User: What is the target?

Expert: It is a bacterial chorismate mutase, the enzyme that converts chorismate to prephenate. All structures and binding effects here are computational predictions, not experimental measurements.

User: Here are the sequences.

Target: MIETLKVPDDCATMDEVRAGVDRTDRELVALLERRFGYMRAAARIKQERAAVRDEARKSAVIAAARSDAEARGLPSDAIADIWDRLVEASIAYEFDEWDRLRS

Starting 63-residue minibinder: SRVARLRRKIATTQMLIRGLREYVARERGAGMLTPEDAAFYGRADRSLVRRLASLRRQLAAAQ

In silico complex, binder last:
Amino acid sequence: MIETLKVPDDCATMDEVRAGVDRTDRELVALLERRFGYMRAAARIKQERAAVRDEARKSAVIAAARSDAEARGLPSDAIADIWDRLVEASIAYEFDEWDRLRS
Amino acid sequence: SRVARLRRKIATTQMLIRGLREYVARERGAGMLTPEDAAFYGRADRSLVRRLASLRRQLAAAQ
């Protein structure tokens, strides 16, 4: 049983790898919680419902994530696809929040 | 088909380039674009241009 998290390069067993991935996934979800918190703040601040969807901003966010992934040696096209889904989910959430705050 | 998928990827990449450039121009015009952000978005622009060129070569090879 693995009791200590090993960095990727130090893993010697699949149990260590799985433990590392599982912890990383929990950390990723915690970051998503923070990110969606900013969607709630944006919904509070934006005075027009139409302002929730900003296509130029969406393009810039995806391009930035793709570029950072590329610089880090990650599969940049796959990261861009993930970010597109994340941004679209974020926009949908923000619309719902915008409506809720003004109901 | 591969050709249809490549055409969709090309269209998506072109859309990202246009949107990125529109956003950067808007932020620059508003005085909201820091030198660090400008450099970062410049790298992102060049990366997308390279991707578009690669996709166009793949499409040509598939036809």

Where is the site?

Expert: It runs from the target's loop residue Asp54 along a helical stretch from Ala56 to Glu70, and on to Asp77, Ala80 and Asp84. Small alanines and Ile62 offer nonpolar surface, with charged residues around them. The binder faces it with two helices. Each mutant is compared with the parent, the best design so far.

User: What does R51K do?

Expert: The binder's Arg51, in helix 2, forms a salt bridge with the target's Asp77 and lies against both it and the like-charged Arg66. Predicted binding is about the same, so the parent stays. Lysine keeps the bridge and the Arg66 contact, and the binder's Leu48 now meets Arg66 too. Either positive side chain seems to serve.

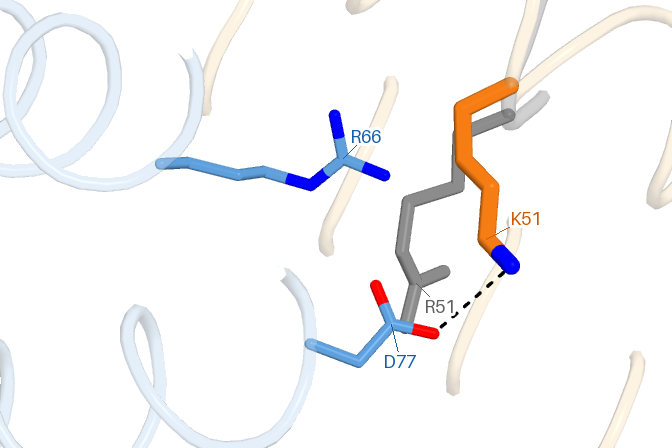
R51K beside the target's Arg66 and Asp77, with the old side chain gray, the new one orange and target residues blue. In every panel, a dashed line is a polar contact in that particular model; the description keeps to bonds found in a majority of the models.

User: And R50Q?

Expert: Arg50, also in binder helix 2, makes a salt bridge with the target's Glu70. The mutant is predicted to bind about as tightly, and is not kept. Gln50 has no lasting target contact, suggesting that the bridge adds little.

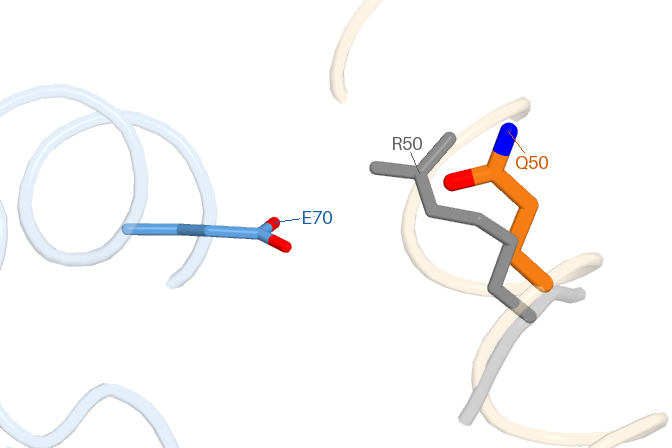
R50Q with the target's Glu70.

User: What about T12Y?

Expert: Thr12, in binder helix 1, has no consistent contact with the target. With tyrosine, the design is predicted to bind more tightly and becomes the parent. Tyr12 rests against the target's Asp84 and hydrogen bonds to it, while the binder's Leu48 gains contact with Arg66. The longer side chain probably carries a hydroxyl to a carboxylate that threonine cannot reach.

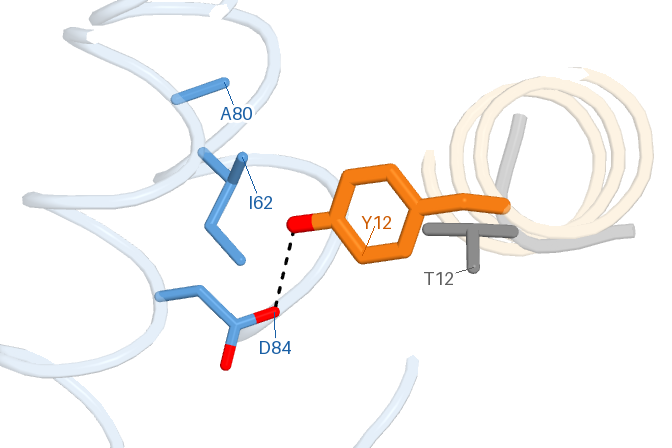
T12Y with the target's Ile62, Ala80 and Asp84.

User: How does F40S fare?

Expert: Phe40, in binder helix 2, sits against the target's Ala64. This mutant is predicted to bind much more tightly, so it is the new parent. Ser40 makes no regular target contact, but the neighboring binder residue Tyr41 now reaches Ala60. The bulky, rigid phenyl ring may have kept the helix from settling onto the target.

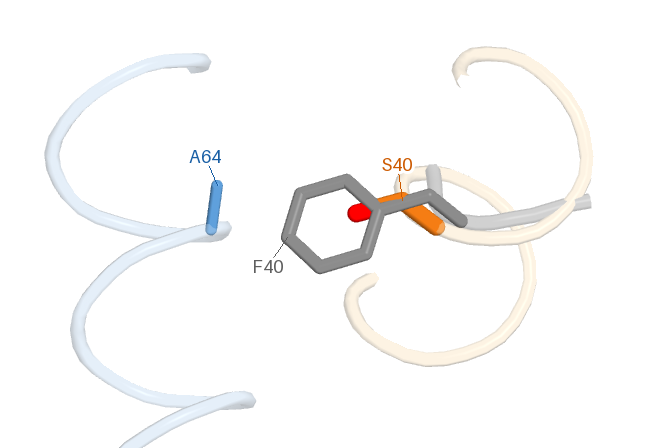
F40S with the target's Ala64.

User: What happens with R26W, A44V and L48Q together?

Expert: In binder helix 1, Arg26 pairs with the target's Asp54. In helix 2, Ala44 lies against Ala63, and Leu48 against Arg66. The combination is predicted to bind far more weakly and is dropped. No reliable pose emerges, so the new contacts are unknown. Losing the salt bridge, crowding Ala63 with a branched valine or replacing a nonpolar leucine could each contribute.

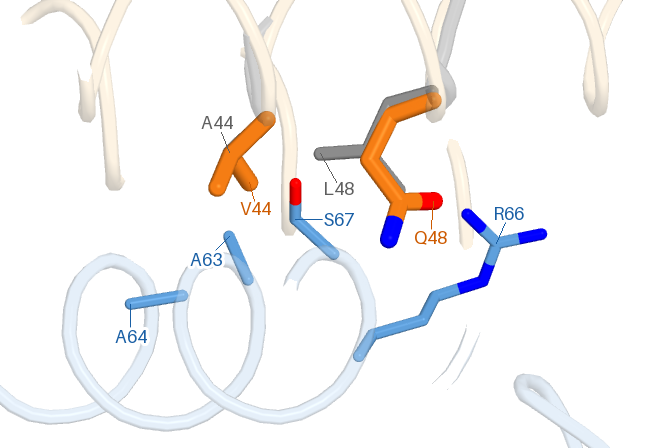
A44V and L48Q, overlaid on the parent's pose, with the target's Ala63, Ala64, Arg66 and Ser67.

User: And G19F, L20P and A44G?

Expert: In binder helix 1, Gly19 grazes the target's Ala56 and Ser59, and Leu20 contacts Ala60. Ala44 again faces Ala63. Much weaker binding is predicted, and the parent stands. The mutant has no dependable placement on the target. Proline and glycine both tend to destabilize helices, and phenylalanine may not fit where glycine was, but these effects cannot be separated.

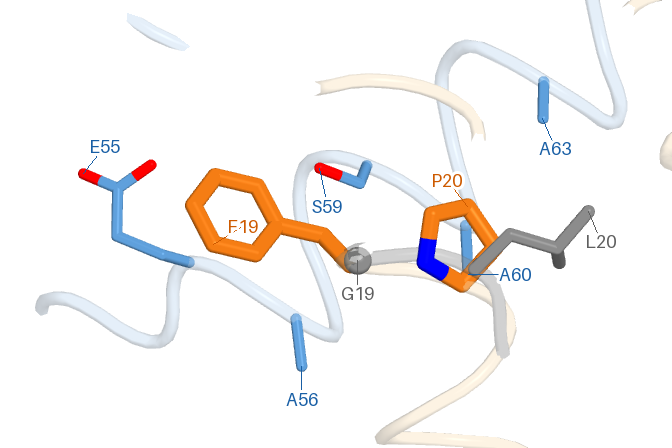
L20P and G19F, overlaid on the parent's pose, with the target's Glu55, Ala56, Ser59, Ala60 and Ala63.

User: What about E22M, A44R and L48W?

Expert: Glu22, in binder helix 1, rests on the target's Ala56, while Ala44 and Leu48 meet Ala63 and Arg66. This mutant too is predicted to bind far more weakly and is discarded. Its pose is uncertain, though arginine and tryptophan plausibly overfill a close-fitting surface. Every mutant that changes Ala44 fares badly, but each carries other edits, so the case for alanine is only suggestive.

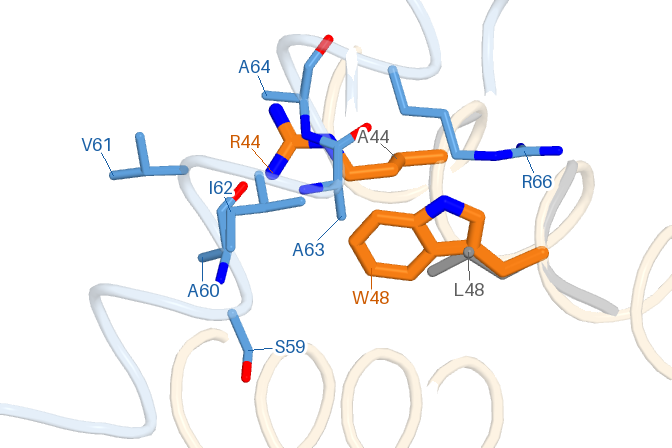
A44R and L48W, overlaid on the parent's pose, with the target's Ser59 through Ala64 and Arg66.

User: How do Y12F, E22D and R26Q do?

Expert: The binder's Tyr12 hydrogen bonds to the target's Asp84, Glu22 contacts Ala56, and Arg26 bridges to Asp54. Together the edits are predicted to make the design bind more weakly, so none is carried forward. Phe12 still lies against Asp84 but lacks the hydroxyl for a hydrogen bond. Asp22 and Gln26 only brush Ala56, and the binder's Tyr41 loses Ala60. The lost polar interactions are a likely cause, though their shares are unknown.

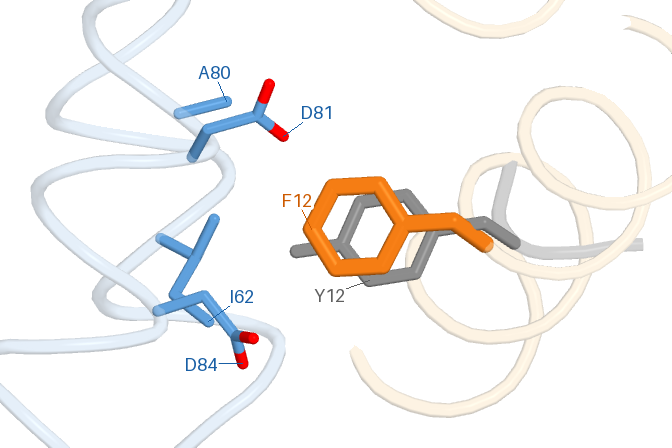
Y12F with the target's Ile62, Ala80, Asp81 and Asp84.

User: And R26Q with Y41H and S47A?

Expert: Besides Arg26's bridge to the target's Asp54, this involves binder helix 2, where Tyr41 contacts Ala60 and Ser47 hydrogen bonds to Arg66 and Glu70. The prediction is that it binds much more weakly, leaving the parent in place. Gln26 only skims Asp54 and Ala56, His41 has no stable target contact, and Ala47 hardly reaches Arg66 or Glu70. Loosening both helices at once probably explains the drop.

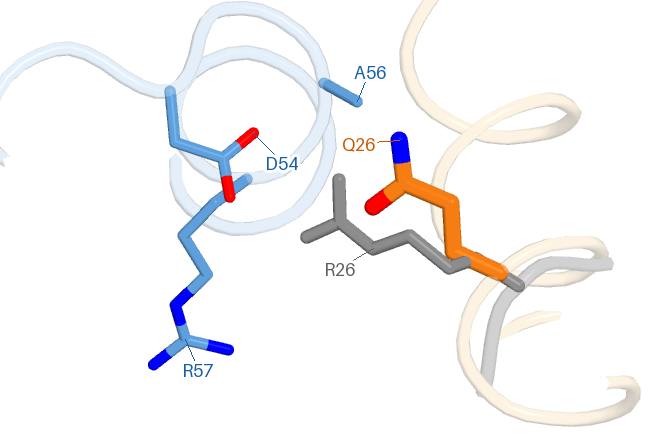
R26Q with the target's Asp54, Ala56 and Arg57.

User: What comes of E22K, S40K and R51K?

Expert: The binder's Glu22 touches the target's Ala56, Ser40 has no steady partner, and Arg51 lies against Arg66 while bridging to Asp77. The mutant is predicted to bind more tightly and takes over as parent, with all three edits. Lys22 keeps the Ala56 contact, and Lys40 reaches Ala64, perhaps fitting more flexibly than phenylalanine did. Lys51 keeps both partners, apparently with less charge conflict near Arg66. Added positive charge may suit the site's acidic residues. R51K alone made little difference in the starting design, and no single edit can be credited here.

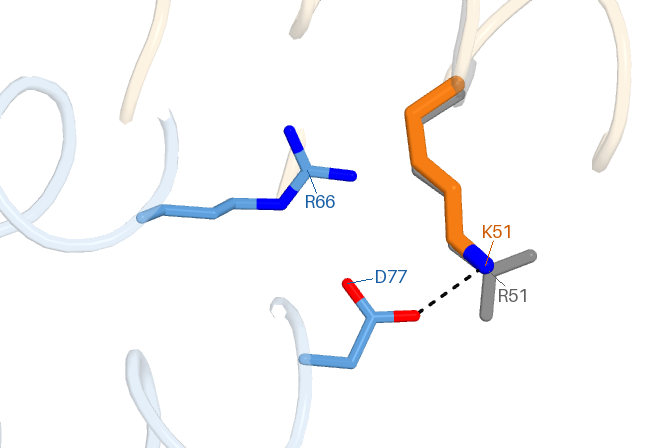
R51K with the target's Arg66 and Asp77.

User: What does R50D do?

Expert: The binder's Arg50 still pairs with the target's Glu70. Predicted binding is essentially unchanged, and the parent keeps arginine. Asp50 has no persistent target contact. With both neutral and negative replacements tolerated, this bridge looks dispensable, perhaps because it is exposed to water.

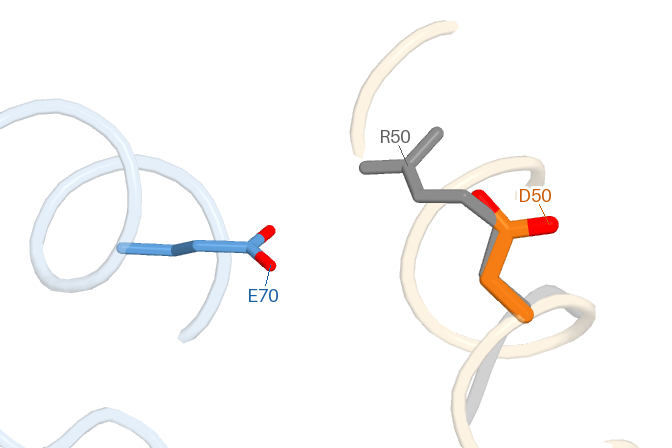
R50D with the target's Glu70.

User: And G19H?

Expert: The binder's Gly19 only lightly touches the target's Ala56 and Ser59. With histidine, it is predicted to bind more weakly, so glycine stays. His19 presses against both residues and hydrogen bonds to Ser59, so the added contacts do not explain the result. Possibly the ring hinders the helix's close approach.

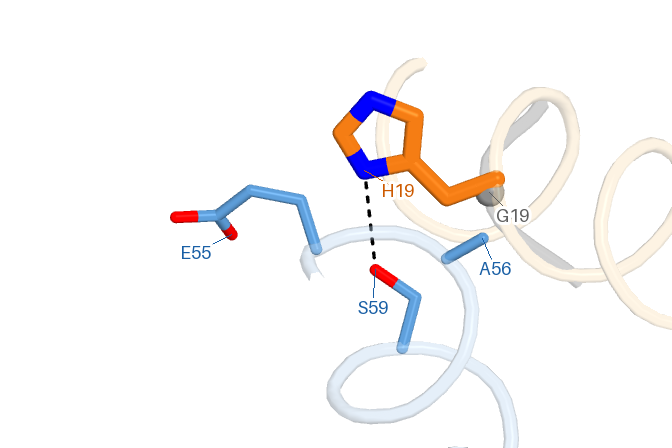
G19H with the target's Glu55, Ala56 and Ser59.

User: How about L16I?

Expert: Leu16, in binder helix 1, nestles against the target's Ser59 and Ile62. The mutant is predicted to bind about equally well and is not adopted. Ile16 keeps both contacts, suggesting that a nonpolar side chain of this size can vary in branching.

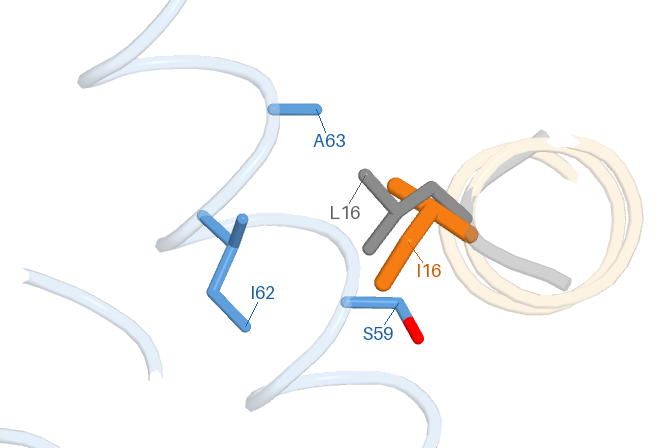
L16I with the target's Ser59, Ile62 and Ala63.

User: And L20A?

Expert: The binder's Leu20 lies against the target's Ala60. Predicted binding hardly changes, and leucine remains. Ala20 still reaches Ala60, so a methyl group appears sufficient at this short distance.

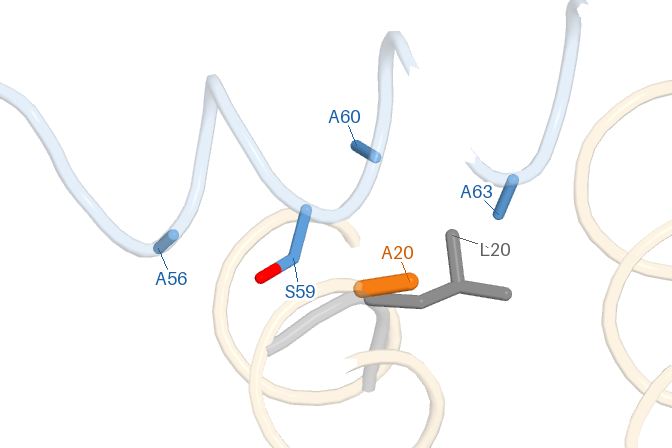
L20A with the target's Ala56, Ser59, Ala60 and Ala63.

User: What about L16R?

Expert: This replaces the binder leucine that meets the target's Ser59 and Ile62. The mutant is predicted to bind far more weakly and is set aside. No trustworthy pose results. Since isoleucine is tolerated, the likely problem is forcing a long, charged side chain against nonpolar Ile62, near the target's positive Arg66.

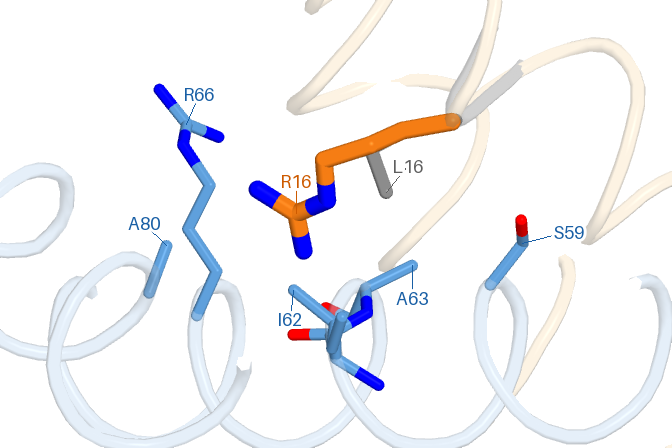
L16R, overlaid on the parent's pose, with the target's Ser59, Ile62, Ala63, Arg66 and Ala80.

User: And Y12L, R26Q and R43A?

Expert: The binder's Tyr12 hydrogen bonds to the target's Asp84, Arg26 bridges to Asp54, and Arg43, in helix 2, just grazes Ser67. This combination is predicted to bind much more weakly, and the parent is retained. Leu12 loses regular target contact, Gln26 merely brushes Ala56, and Ala43 remains marginal at Ser67. Losing polar anchors at opposite ends of the site is the likely reason, although the edits are not isolated.

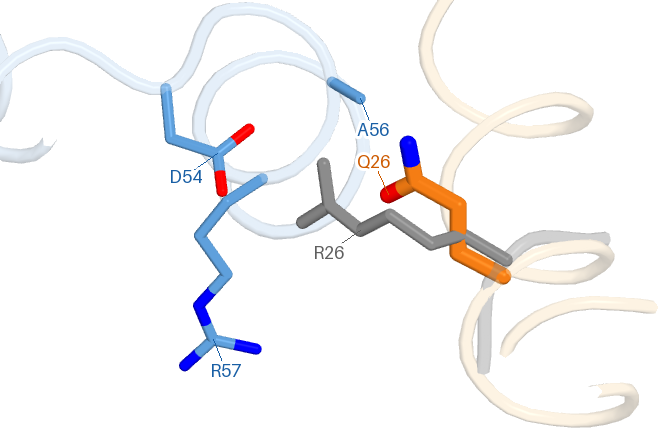
R26Q with the target's Asp54, Ala56 and Arg57.

User: Which design is best overall?

Expert: It is the parent that differs from the start by T12Y, E22K, F40K and R51K. It is predicted to bind far more tightly than the starting design, with a confidently modelled interface.

Final sequence: SRVARLRRKIAYTQMLIRGLRKYVARERGAGMLTPEDAAKYGRADRSLVRKLASLRRQLAAAQ

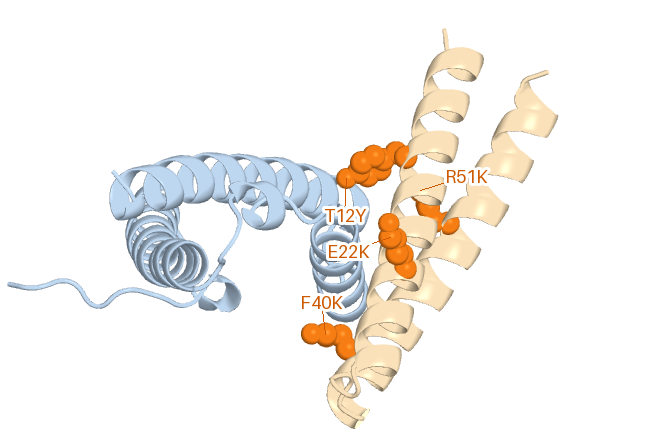
The final complex, with the target pale blue, the binder pale orange and side chains that differ from the start as orange spheres.

User: What does this target want from a binder?

Expert: The predictions favor a close-fitting nonpolar center with polar anchors around it. On binder helix 1, they favor tyrosine at 12 for the target's Asp84, leucine or isoleucine at 16 for Ile62, and glycine at 19. Leucine or alanine at 20 suits Ala60. Arg26 for Asp54 looks useful, though it changes only alongside other edits. Tyr23 contacts Ala56, Arg57 and Ala60 but is never varied.

On binder helix 2, they favor serine or lysine over phenylalanine at 40, and accept lysine or arginine at 51 for Asp77. Combined edits also support lysine at 22, Tyr41 against Ala60, a small Ala44 against Ala63, Ser47 bonding to Arg66 and Glu70, and Leu48 against Arg66. Position 50 is permissive despite its salt bridge.

The predictions argue against arginine at 16, histidine at 19 and phenylalanine at 40. Less directly, they discourage bulk at 44, helix-breaking residues in the interface, and giving up several polar anchors together.